The site on glutaredoxin arsenate reductase posed a mixed chemical problem. It consisted mostly of proline-rich loops, where nonpolar side chains lay among polar groups and close to lysine and arginine. An antibody Fv covering such a surface had to bury the nonpolar parts while compensating any polar group that it shielded from water.

Target sequence: MSKTKVAFICVHNSCRSQIAEALGKHLAGDKFDFYSAGTEAIPQMNQDAVRLMKELYSIDMEQTQHSKLLKDIPPVDVVVTMGCNVNCPYLPCKHREDWGLEDPTGKSDEEFKNIIKKIEEQILHLK

Starting Fv: VH: EVQLVQSGAEVKKPGESLKISCKGSGYTFTDYWIGWVRQMPGKGLEWMGDIDPEDSKTYYSEKFKVQVTISADKSISTAYLQWSSLKASDTAMYYCARLGSEDQPLLQYWGQGTLVTVSS VL: DIVMTQTPLSLSVTPGQPASISCRSSQSLLVFNGINLLHWYLQKPGQSPQLLIYEASNRYEGVPDRFSGSGSGTDFTLKISRVEAEDVGVYYCMQMVLNPGTFGQGTKVEIK

Here is the predicted structure of the unmutated complex.
Amino acid sequence: MSKTKVAFICVHNSCRSQIAEALGKHLAGDKFDFYSAGTEAIPQMNQDAVRLMKELYSIDMEQTQHSKLLKDIPPVDVVVTMGCNVNCPYLPCKHREDWGLEDPTGKSDEEFKNIIKKIEEQILHLK
Amino acid sequence: EVQLVQSGAEVKKPGESLKISCKGSGYTFTDYWIGWVRQMPGKGLEWMGDIDPEDSKTYYSEKFKVQVTISADKSISTAYLQWSSLKASDTAMYYCARLGSEDQPLLQYWGQGTLVTVSS
Amino acid sequence: DIVMTQTPLSLSVTPGQPASISCRSSQSLLVFNGINLLHWYLQKPGQSPQLLIYEASNRYEGVPDRFSGSGSGTDFTLKISRVEAEDVGVYYCMQMVLNPGTFGQGTKVEIK
């Protein structure tokens, strides 16, 4: 039986969606296959995200992940947008949801960690 | 056969409210999203927004987000487009269209259009 | 929003001659499995739009084989090999990769 495929999408695939991919694989990789992508190309992930994921979970996202475009991921069953108000993807999939997360870019470590914790909670409730 | 049948033409004055409808038949209404498209006189097509009739989740183009309300009543297989206060600039033809399934996200079926005329 | 730009905006064609319409997007419409989420519609005078070509190059059922679509990424072309009187109308390209979906400006094709 194949695992449900889940893709996390944001504009640049540099922060929230990368964190979600990393936490998904770490916490629920036995039940789901996780991917992430963006709608626009970017050469580098958010460096606060990289630092905090190492600090909090001992996950080095730069070793295991990189920013990707929609064409670079396989077809998936579930598409999750990180906080879409405009430019939400219309990707073919069985189920769509939006997690309504704020963009932590440029915010304090405390605010950034709150976003990371929200992502963790959402992943632990995936069915 | 798949059909989208829209309510009839409307002639209104500025400031009045209006709700137009789009009834789907020949398919399972809740399996497909319904989109709304505006065409101003002599102009091209503009996507306004869409709705998933299953849970009433809506997405709007930013241009239309505060201008209209999109809704659906799945018990009668009908989607709606609504204005609380019409402006003369709302004069246009309005189409509903069914977005494709998970395999083909495209506007395969269109309603016949509802002409809305708003004049002083 | 993804901006869709059509050229030309108007085309006057002698019956039986070819026509070609260009559509350019402000960002790539290519998604997984090599699919381009670019579609072509025809709106004949007084009618609702109708689907002609989906996913850049696939003719919708009932569409004559004189219509063909090509292109990938950001550059797409619709061709009519021999224009007939029934082909008169406005042709639109449209993307459905991102909300909001967006149309090109339209290309009016008429017979001279």
């Amino acid at each position: 039986m194949s695992k449900t495929k889940v893709a996390f999408i944001c504009v640049h695939n540099s922060c929230r969606s990368q964190i979600a991919e990393a936490l998904g694989k770490h916490l629920a990789g036995d039940k789901f296959d996780f991917y992430s992508a963006g709608t626009e190309a970017i050469p580098q992930m958010n460096q606060d995200a990289v630092r905090l994921m190492k600090e909090l979970y001992s996950i080095d996202m730069e070793q295991t992940q990189h920013s990707k475009l929609l064409k670079d991921i396989p077809p998936v069953d579930v598409v999750v947008t990180m906080g879409c108000n405009v430019n939400c993807p219309y990707l073919p999939c069985k189920h769509r949801e939006d997690w309504g997360l704020e963009d932590p870019t440029g915010k304090s470590d405390e605010e950034f960690k709150n976003i990371i914790k929200k992502i963790e909670e959402q992943i632990l409730h995936l069915k | 056969e798949v059909q989208l049948v829209q309510s009839g033409a409307e002639v209104k004055k500025p400031g009045e409210s209006l709700k137009i409808s789009c009834k789907g038949s020949g398919y399972t209404f809740t399996d497909y999203w319904i989109g709304w498209v505006r065409q101003m006189p002599g102009k091209g097509l503009e996507w306004m927004g869409d709705i998933d009739p299953e849970d009433s989740k809506t997405y709007y183009s930013e241009k239309f987000k505060v201008q209209v309300t999109i809704s659906a009543d799945k018990s009668i297989s009908t989607a709606y487009l609504q204005w609380s206060s019409l402006k003369a600039s709302d004069t246009a033809m309005y189409y509903c269209a069914r977005l494709g399934s998970e395999d083909q996200p495209l506007l395969q079926y269109w309603g016949q259009g509802t002409l809305v005329t708003v004049s002083s | 929003d993804i901006v869709m730009t059509q050229t030309p905006l108007s085309l006057s064609v002698t019956p039986g001659q070819p026509a070609s319409i260009s559509c350019r997007s402000s960002q790539s419409l290519l998604v997984f499995n090599g699919i381009n989420l670019l579609h072509w519609y025809l709106q004949k005078p007084g009618q609702s739009p109708q689907l002609l070509i989906y996913e850049a190059s696939n003719r919708y059922e009932g569409v004559p084989d004189r219509f063909s679509g090509s292109g990938s990424g950001t550059d797409f072309t619709l061709k009519i090999s021999r224009v007939e009187a029934e082909d008169v109308g406005v042709y639109y390209c449209m993307q459905m990769v991102l909300n909001p979906g967006t149309f090109g400006q339209g290309t009016k094709v008429e017979i001279k």

Nothing was measured in a laboratory; every structure and every effect came from a predictive model. Numbering ran sequentially along each chain, not by an antibody scheme. Binder residues were prefixed VH or VL, and unprefixed residues belonged to the target. Each mutant was built on and compared with the current lead, initially the starting Fv.

Per the model, binding after VL p.Phe32Val/p.Val97Ala/p.Leu98Met/p.Asn99Gln moved sharply downward. In CDR-L1, VL Phe32 had rested against Pro74, Pro75, Leu91 and Pro92. In CDR-L3, VL Val97 and VL Asn99 had formed main-chain hydrogen bonds with the Asn87 to Tyr90 stretch, while VL Leu98 had contacted Thr39, Asn87 and Pro89. The mutant could not be placed reliably on the target, and no single edit could be blamed.

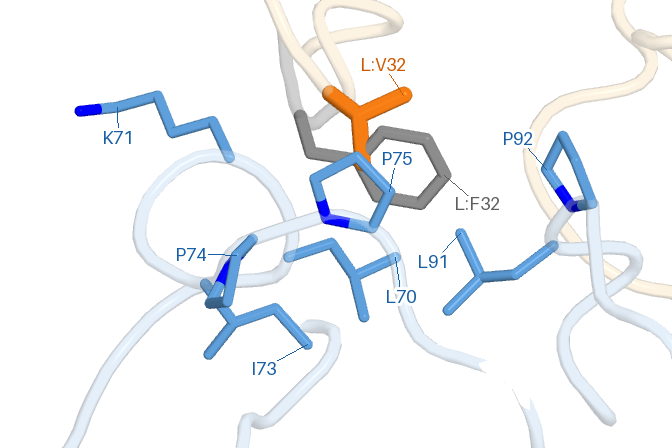
VL p.Phe32Val, overlaid on the earlier pose, is shown with the old side chain in gray, the new one in orange and target residues, including Pro74, Pro75, Leu91 and Pro92, in blue. In every panel, a dashed line is a polar contact in that particular model; a bond that most other predictions lack is treated as absent in the text.

With VL p.Pro100Asn, predicted affinity fell steeply. This CDR-L3 proline had only grazed Val86, Asn87 and Tyr90, yet without it the binding geometry became uncertain. Its direct contacts did not explain the loss. Because proline restricts the backbone, it may have held the preceding residues in shape for hydrogen bonding.

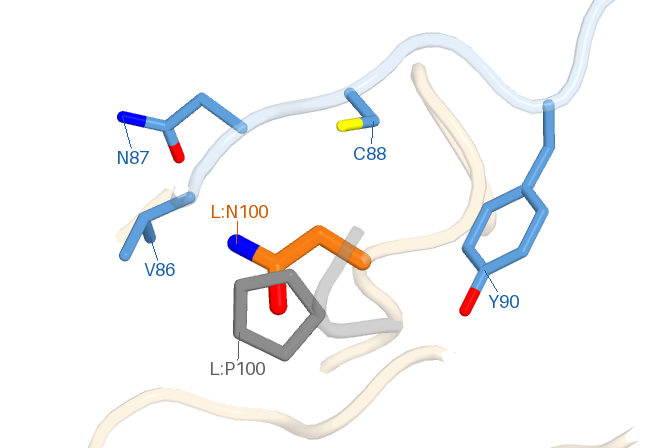
VL p.Pro100Asn is overlaid on the earlier pose beside Val86, Asn87, Cys88 and Tyr90.

Against the current lead, VL p.Asn99Trp was predicted to give a poorer binder. The asparagine had paired its main chain with those of Asn87 and Cys88 and hydrogen-bonded to Tyr90. No dependable arrangement emerged for tryptophan, whose rigid double ring may have been hard to accommodate so near the target backbone.

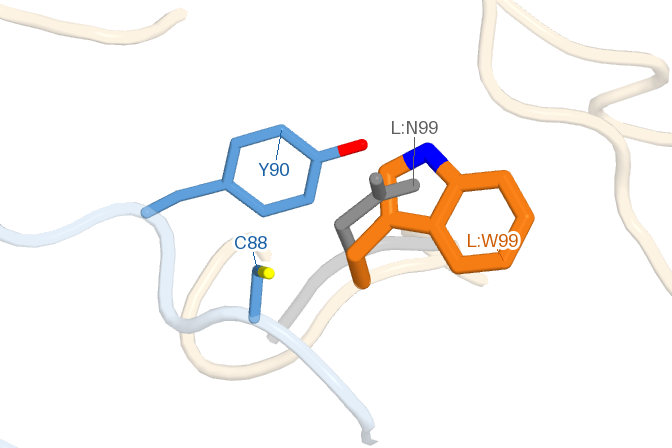
VL p.Asn99Trp is shown with Cys88 and Tyr90.

The mutant VL p.Val31Tyr was classified by the model as strongly affinity-reducing. The CDR-L1 valine had sat against Leu70 and Leu91, a natural match of aliphatic side chains. The mutant's contacts could not be assigned with confidence, but a phenol ring was plausibly too large for that space.

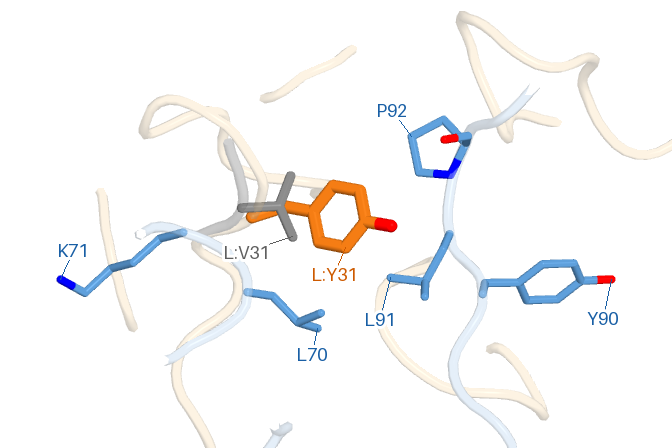
VL p.Val31Tyr is shown with Leu70, Lys71 and Tyr90 to Pro92.

Modelled binding after VH p.Glu102Asn moved upward, and this mutant became the current lead. The CDR-H3 glutamate had lain against Lys94, whereas asparagine only brushed Cys93, Lys94 and Arg96. These contacts did not account for the gain, although a neutral amide may have been less costly to desolvate than a carboxylate that formed no salt bridge.

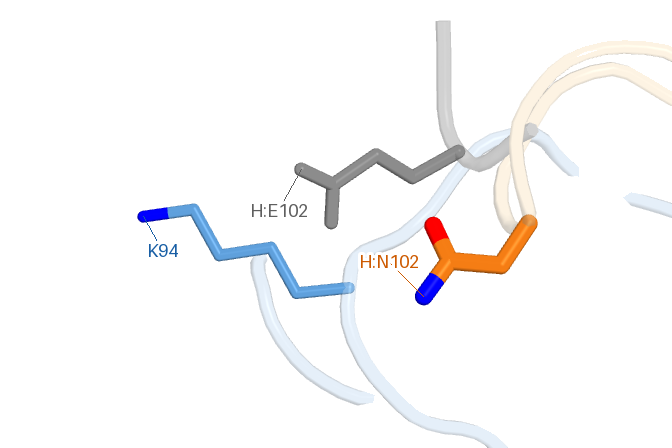
VH p.Glu102Asn is shown near Lys94, with the previous binder overlaid on the new pose.

With VL p.Phe32Ile, computed affinity fell sharply. The phenylalanine had covered Pro74, Pro75, Leu91 and Pro92 and, in this lead, made a main-chain hydrogen bond with Leu70. Isoleucine yielded no trustworthy complex. Aromatic faces stack well on proline rings, an interaction that a branched aliphatic group probably could not replace.

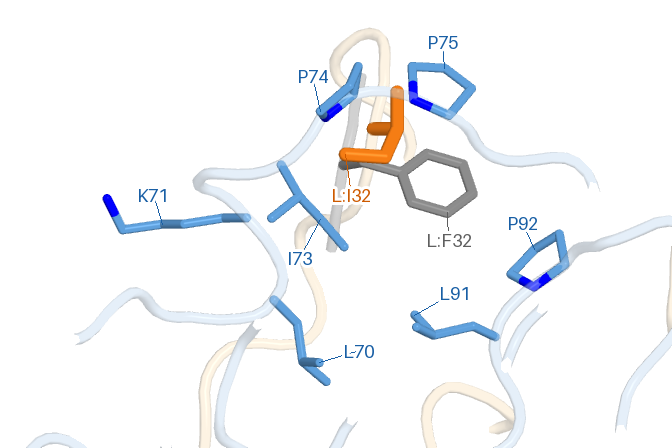
VL p.Phe32Ile is overlaid on the earlier pose near Leu70, Pro74, Pro75, Leu91 and Pro92.

Against the current lead, VL p.Phe32Tyr was predicted to give a better binder, and it was carried forward. Tyrosine kept the contacts of phenylalanine, extended them to Ile73 and Val76, and hydrogen-bonded to the backbone of Pro92. The ring apparently preserved the nonpolar fit while its hydroxyl found a polar partner within the same patch.

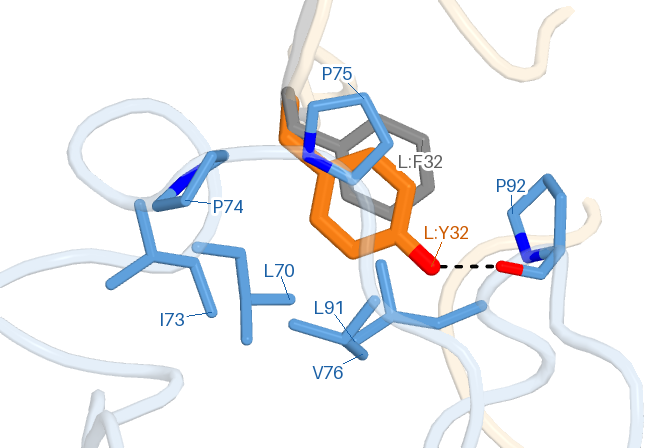
VL p.Phe32Tyr is shown with Leu70, Ile73 to Val76, Leu91 and Pro92.

For the mutant VL p.Leu98Phe, the predicted classification was affinity-reducing. Leucine had spanned Thr39, Asn87 and Pro89, but phenylalanine retained only Thr39, suggesting that a flat ring followed this surface less closely. A new hydrogen bond from VH Asn102 to the Lys94 backbone did not make up the difference.

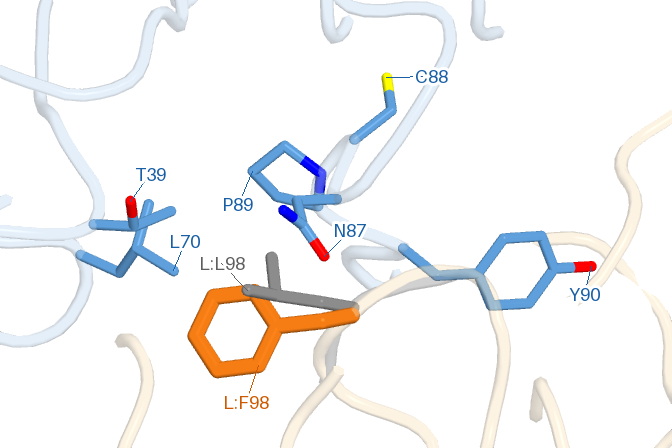
VL p.Leu98Phe is shown with Thr39 and Asn87 to Tyr90.

Per the model, binding after VL p.Asn99Thr moved upward, and the edit was retained. Threonine preserved the main-chain pairing with Asn87 and Cys88. It gave up a hydrogen bond to Tyr90 but added others to the backbones of Asn87 and Cys88, and it nestled against Cys88 and Tyr90. VH Tyr59 also came into contact with Cys88. A hydroxyl held close to the main chain seemed well suited to such closely apposed loops.

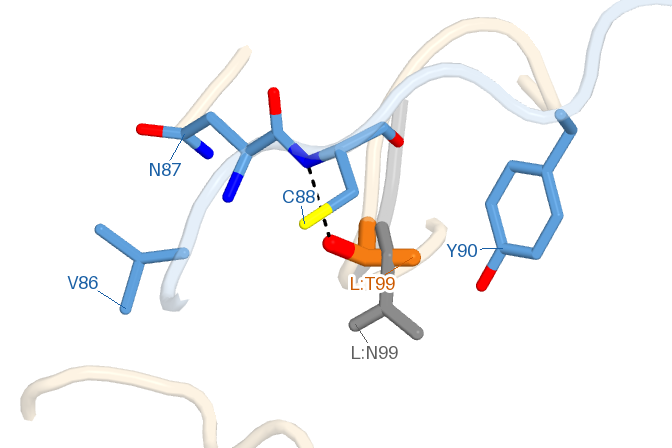
VL p.Asn99Thr is shown with Val86, Asn87, Cys88 and Tyr90.

With VH p.Leu99Asp/p.Asn102His and VL p.Asn33Gly/p.Val97Leu together, predicted affinity rose, and all four edits entered the current lead. VH Asp99 and VL Gly33 only skimmed Tyr90 and Pro75, respectively, where their predecessors had made firm contact. VH His102 kept the main-chain bond to Cys93 that asparagine had by then acquired, but lost its interactions with Arg96. VL Leu97 maintained the backbone pairing with Tyr90. Elsewhere, VH Glu62 gained contact with Val86, while the salt bridge from VH Lys57 to Asp98 and the bond from the VL Thr99 side chain to the Asn87 backbone disappeared. These changes, mostly losses, did not explain the improvement, and no edit could be credited alone.

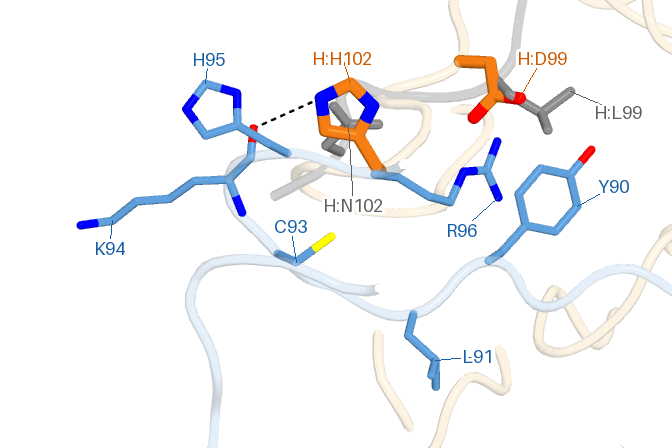
VH p.Leu99Asp/p.Asn102His is shown with Tyr90, Leu91 and Cys93 to Arg96.

Against the current lead, VL p.Tyr32Ile was predicted to give a far poorer binder. Tyrosine had engaged Ile73 to Val76, Leu91 and Pro92, whereas the isoleucine mutant had no well-defined position on the target. Isoleucine offered neither ring nor hydroxyl, and its similar effect in place of phenylalanine pointed to the ring as the main loss.

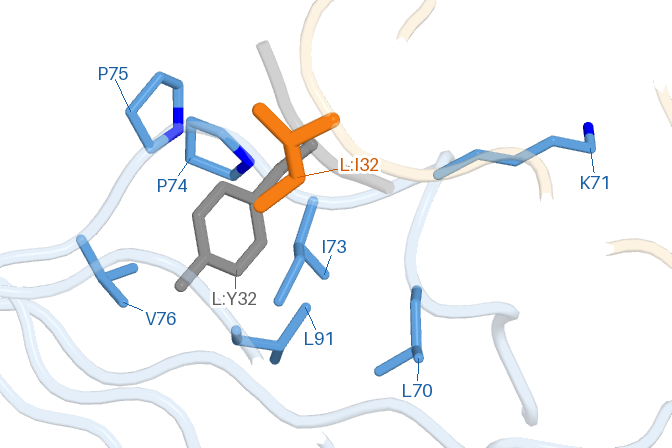
VL p.Tyr32Ile is shown with Leu70, Ile73 to Val76 and Leu91.

The mutant VL p.Leu30Phe was classified computationally as affinity-reducing. Both side chains at this CDR-L1 position leaned on the helical residue Lys71, so the local contacts gave no clear reason. The contact between VH Glu62 and Val86 was lost, perhaps because the bulkier ring shifted the Fv slightly.

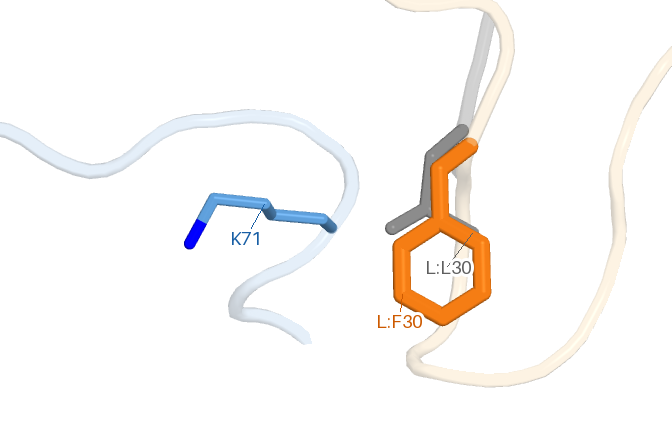
VL p.Leu30Phe is shown with Lys71.

Modelled binding after VH p.His102Phe combined with VL p.Leu30Glu/p.Val31Met/p.Thr99Tyr moved steeply downward. VH Phe102 kept the Cys93 bond and reached Arg96, and VL Glu30 stayed against Lys71 without forming a salt bridge. VL Met31 kept Leu91 but exchanged Leu70 for Pro92, and VL Tyr99 lacked the side-chain bonds that threonine had made in this lead to the Val86 and Cys88 backbones. VL Gln27 gained a bond to the Thr39 backbone and VL Leu97 met Leu70, but VH Asp50 lost its bond to Tyr90 and VL Tyr32 its packing against Pro92. The effects of the individual edits could not be separated.

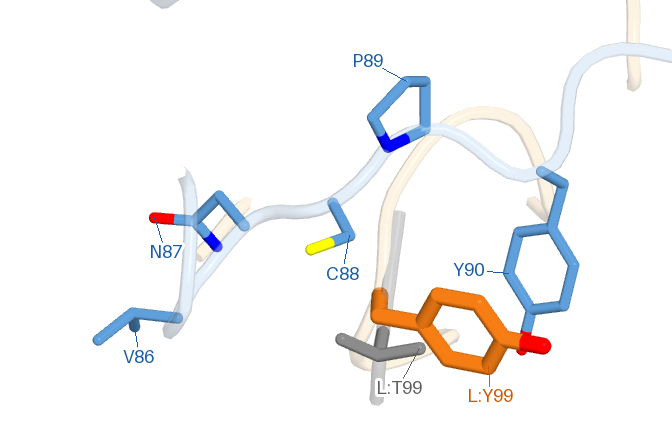
VL p.Thr99Tyr is shown with Val86 to Tyr90.

With VL p.Leu97Asp, expected affinity fell greatly. Leucine had paired with Tyr90 backbone to backbone. Aspartate formed a salt bridge with Arg96 and main-chain hydrogen bonds to Tyr90 and Arg96, but with the Fv in a different orientation. The charge was probably ill suited to the original interface, which had accepted both valine and leucine, and the new ion pair did not compensate.

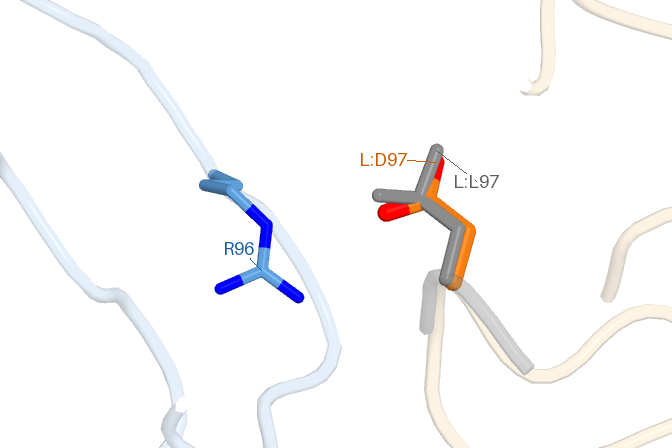
VL p.Leu97Asp is shown with Arg96, with the previous binder overlaid on the new pose.

Against the current lead, VH p.Pro105Glu together with VL p.Gln27Arg/p.Tyr32Met/p.Leu98Arg was predicted to give a much poorer binder. VH Pro105 had rested on Tyr90 and Pro92, VL Leu98 on Thr39, Asn87 and Pro89, and VL Tyr32 on the proline-rich patch, while VL Gln27 had scarcely reached Thr39 and Glu40. No reliable complex was obtained. Removing the ring and placing charges at two nonpolar contacts were both plausible causes, but neither was isolated here.

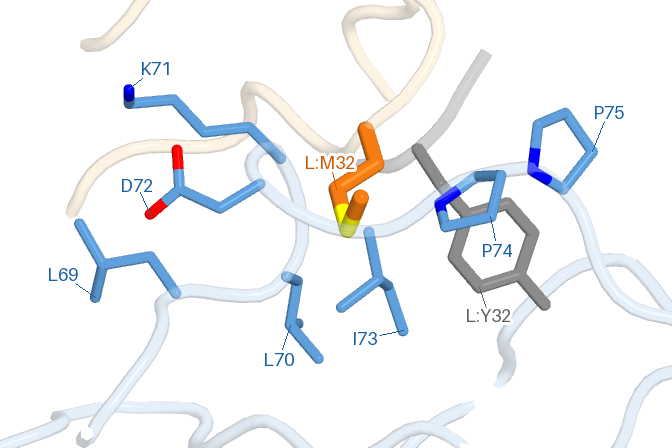
VL p.Tyr32Met is overlaid on the earlier pose beside Leu69 to Pro75.

For the mutant VL p.Tyr60Phe, the predicted classification was roughly affinity-neutral, and the lead was kept. Neither residue at this CDR-L2 position made persistent contact with the target, so the hydroxyl was presumably dispensable. Elsewhere, VH Asp99 gained a hydrogen bond to Tyr90, and VL Thr99 ceased to lie against that residue.

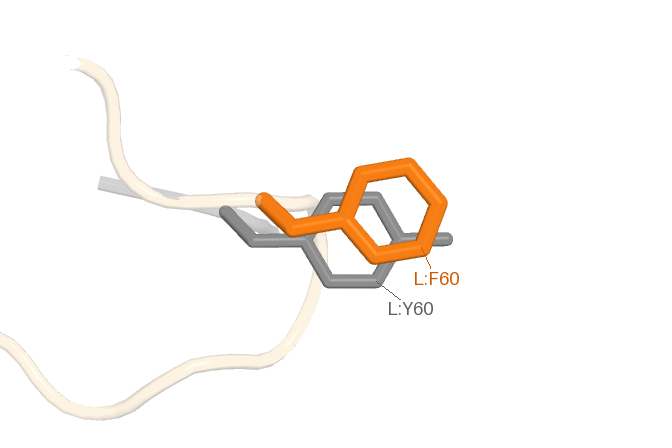
VL p.Tyr60Phe is shown with no target residue near enough to be drawn.

Per the model, binding after VL p.Thr99Arg moved neither appreciably up nor down, and threonine was retained. Arginine lost the side-chain bonds to the Val86 and Cys88 backbones but preserved the main-chain bonds to Asn87 and Cys88 and the packing against Cys88 and Tyr90. VH Pro105 gained contact with Leu91, and VH Asp50 lost its bond to Tyr90. A long, flexible side chain thus appeared tolerable when the backbone pairing survived.

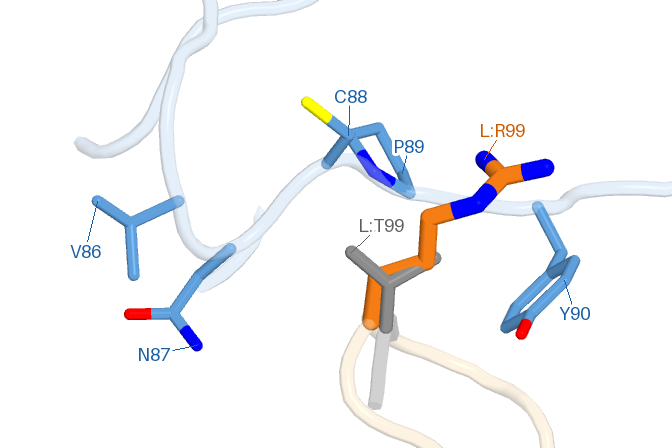
VL p.Thr99Arg is shown with Val86 to Tyr90.

The best design of the series carried VH p.Leu99Asp/p.Glu102His and VL p.Phe32Tyr/p.Asn33Gly/p.Val97Leu/p.Asn99Thr relative to the starting Fv. It was predicted to bind far better than the start, with a confidently modelled interface.

Final Fv: VH: EVQLVQSGAEVKKPGESLKISCKGSGYTFTDYWIGWVRQMPGKGLEWMGDIDPEDSKTYYSEKFKVQVTISADKSISTAYLQWSSLKASDTAMYYCARDGSHDQPLLQYWGQGTLVTVSS VL: DIVMTQTPLSLSVTPGQPASISCRSSQSLLVYGGINLLHWYLQKPGQSPQLLIYEASNRYEGVPDRFSGSGSGTDFTLKISRVEAEDVGVYYCMQMLLTPGTFGQGTKVEIK

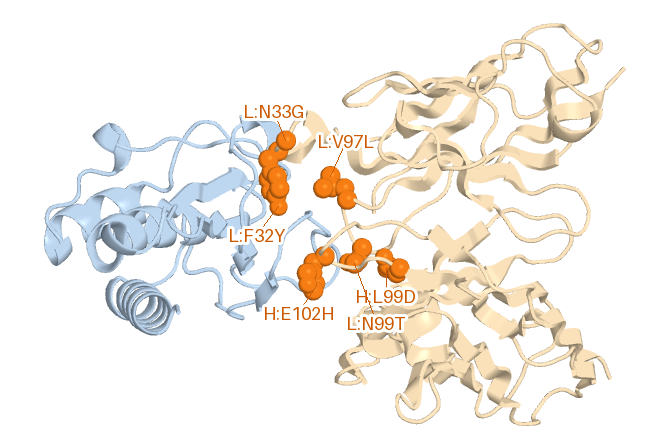
The whole final complex is shown with the target in pale blue, the binder in pale orange and the side chains that differ from the start as orange spheres.

Overall, the predictions favored a binder that engaged this target chiefly through CDR-L1 and CDR-L3. In CDR-L1, they favored an aromatic residue at VL 32, tyrosine above phenylalanine, to cover Pro74, Pro75, Leu91 and Pro92 and bond to the Pro92 backbone. Beside it, they preferred a compact valine at VL 31 against Leu70 and Leu91, and leucine at VL 30 against Lys71. In CDR-L3, they favored main-chain pairing along Asn87 to Tyr90, with an aliphatic residue at VL 97, leucine at VL 98, threonine or arginine at VL 99 and proline at VL 100.

In the best model, VH Asp50 and VH Pro105 added contacts with Tyr90, although neither was tested alone. At VH 102, near Cys93, asparagine was preferred to glutamate, and histidine was supported only in combination with other edits. The predictions disfavored loss of the ring at VL 32 or the proline at VL 100, aromatic bulk at VL 30, VL 31 or VL 98, tryptophan at VL 99 and aspartate at VL 97. On the whole, they rewarded close nonpolar fit and hydrogen bonds to the target backbone over acidic side chains placed near Lys94 and Arg96.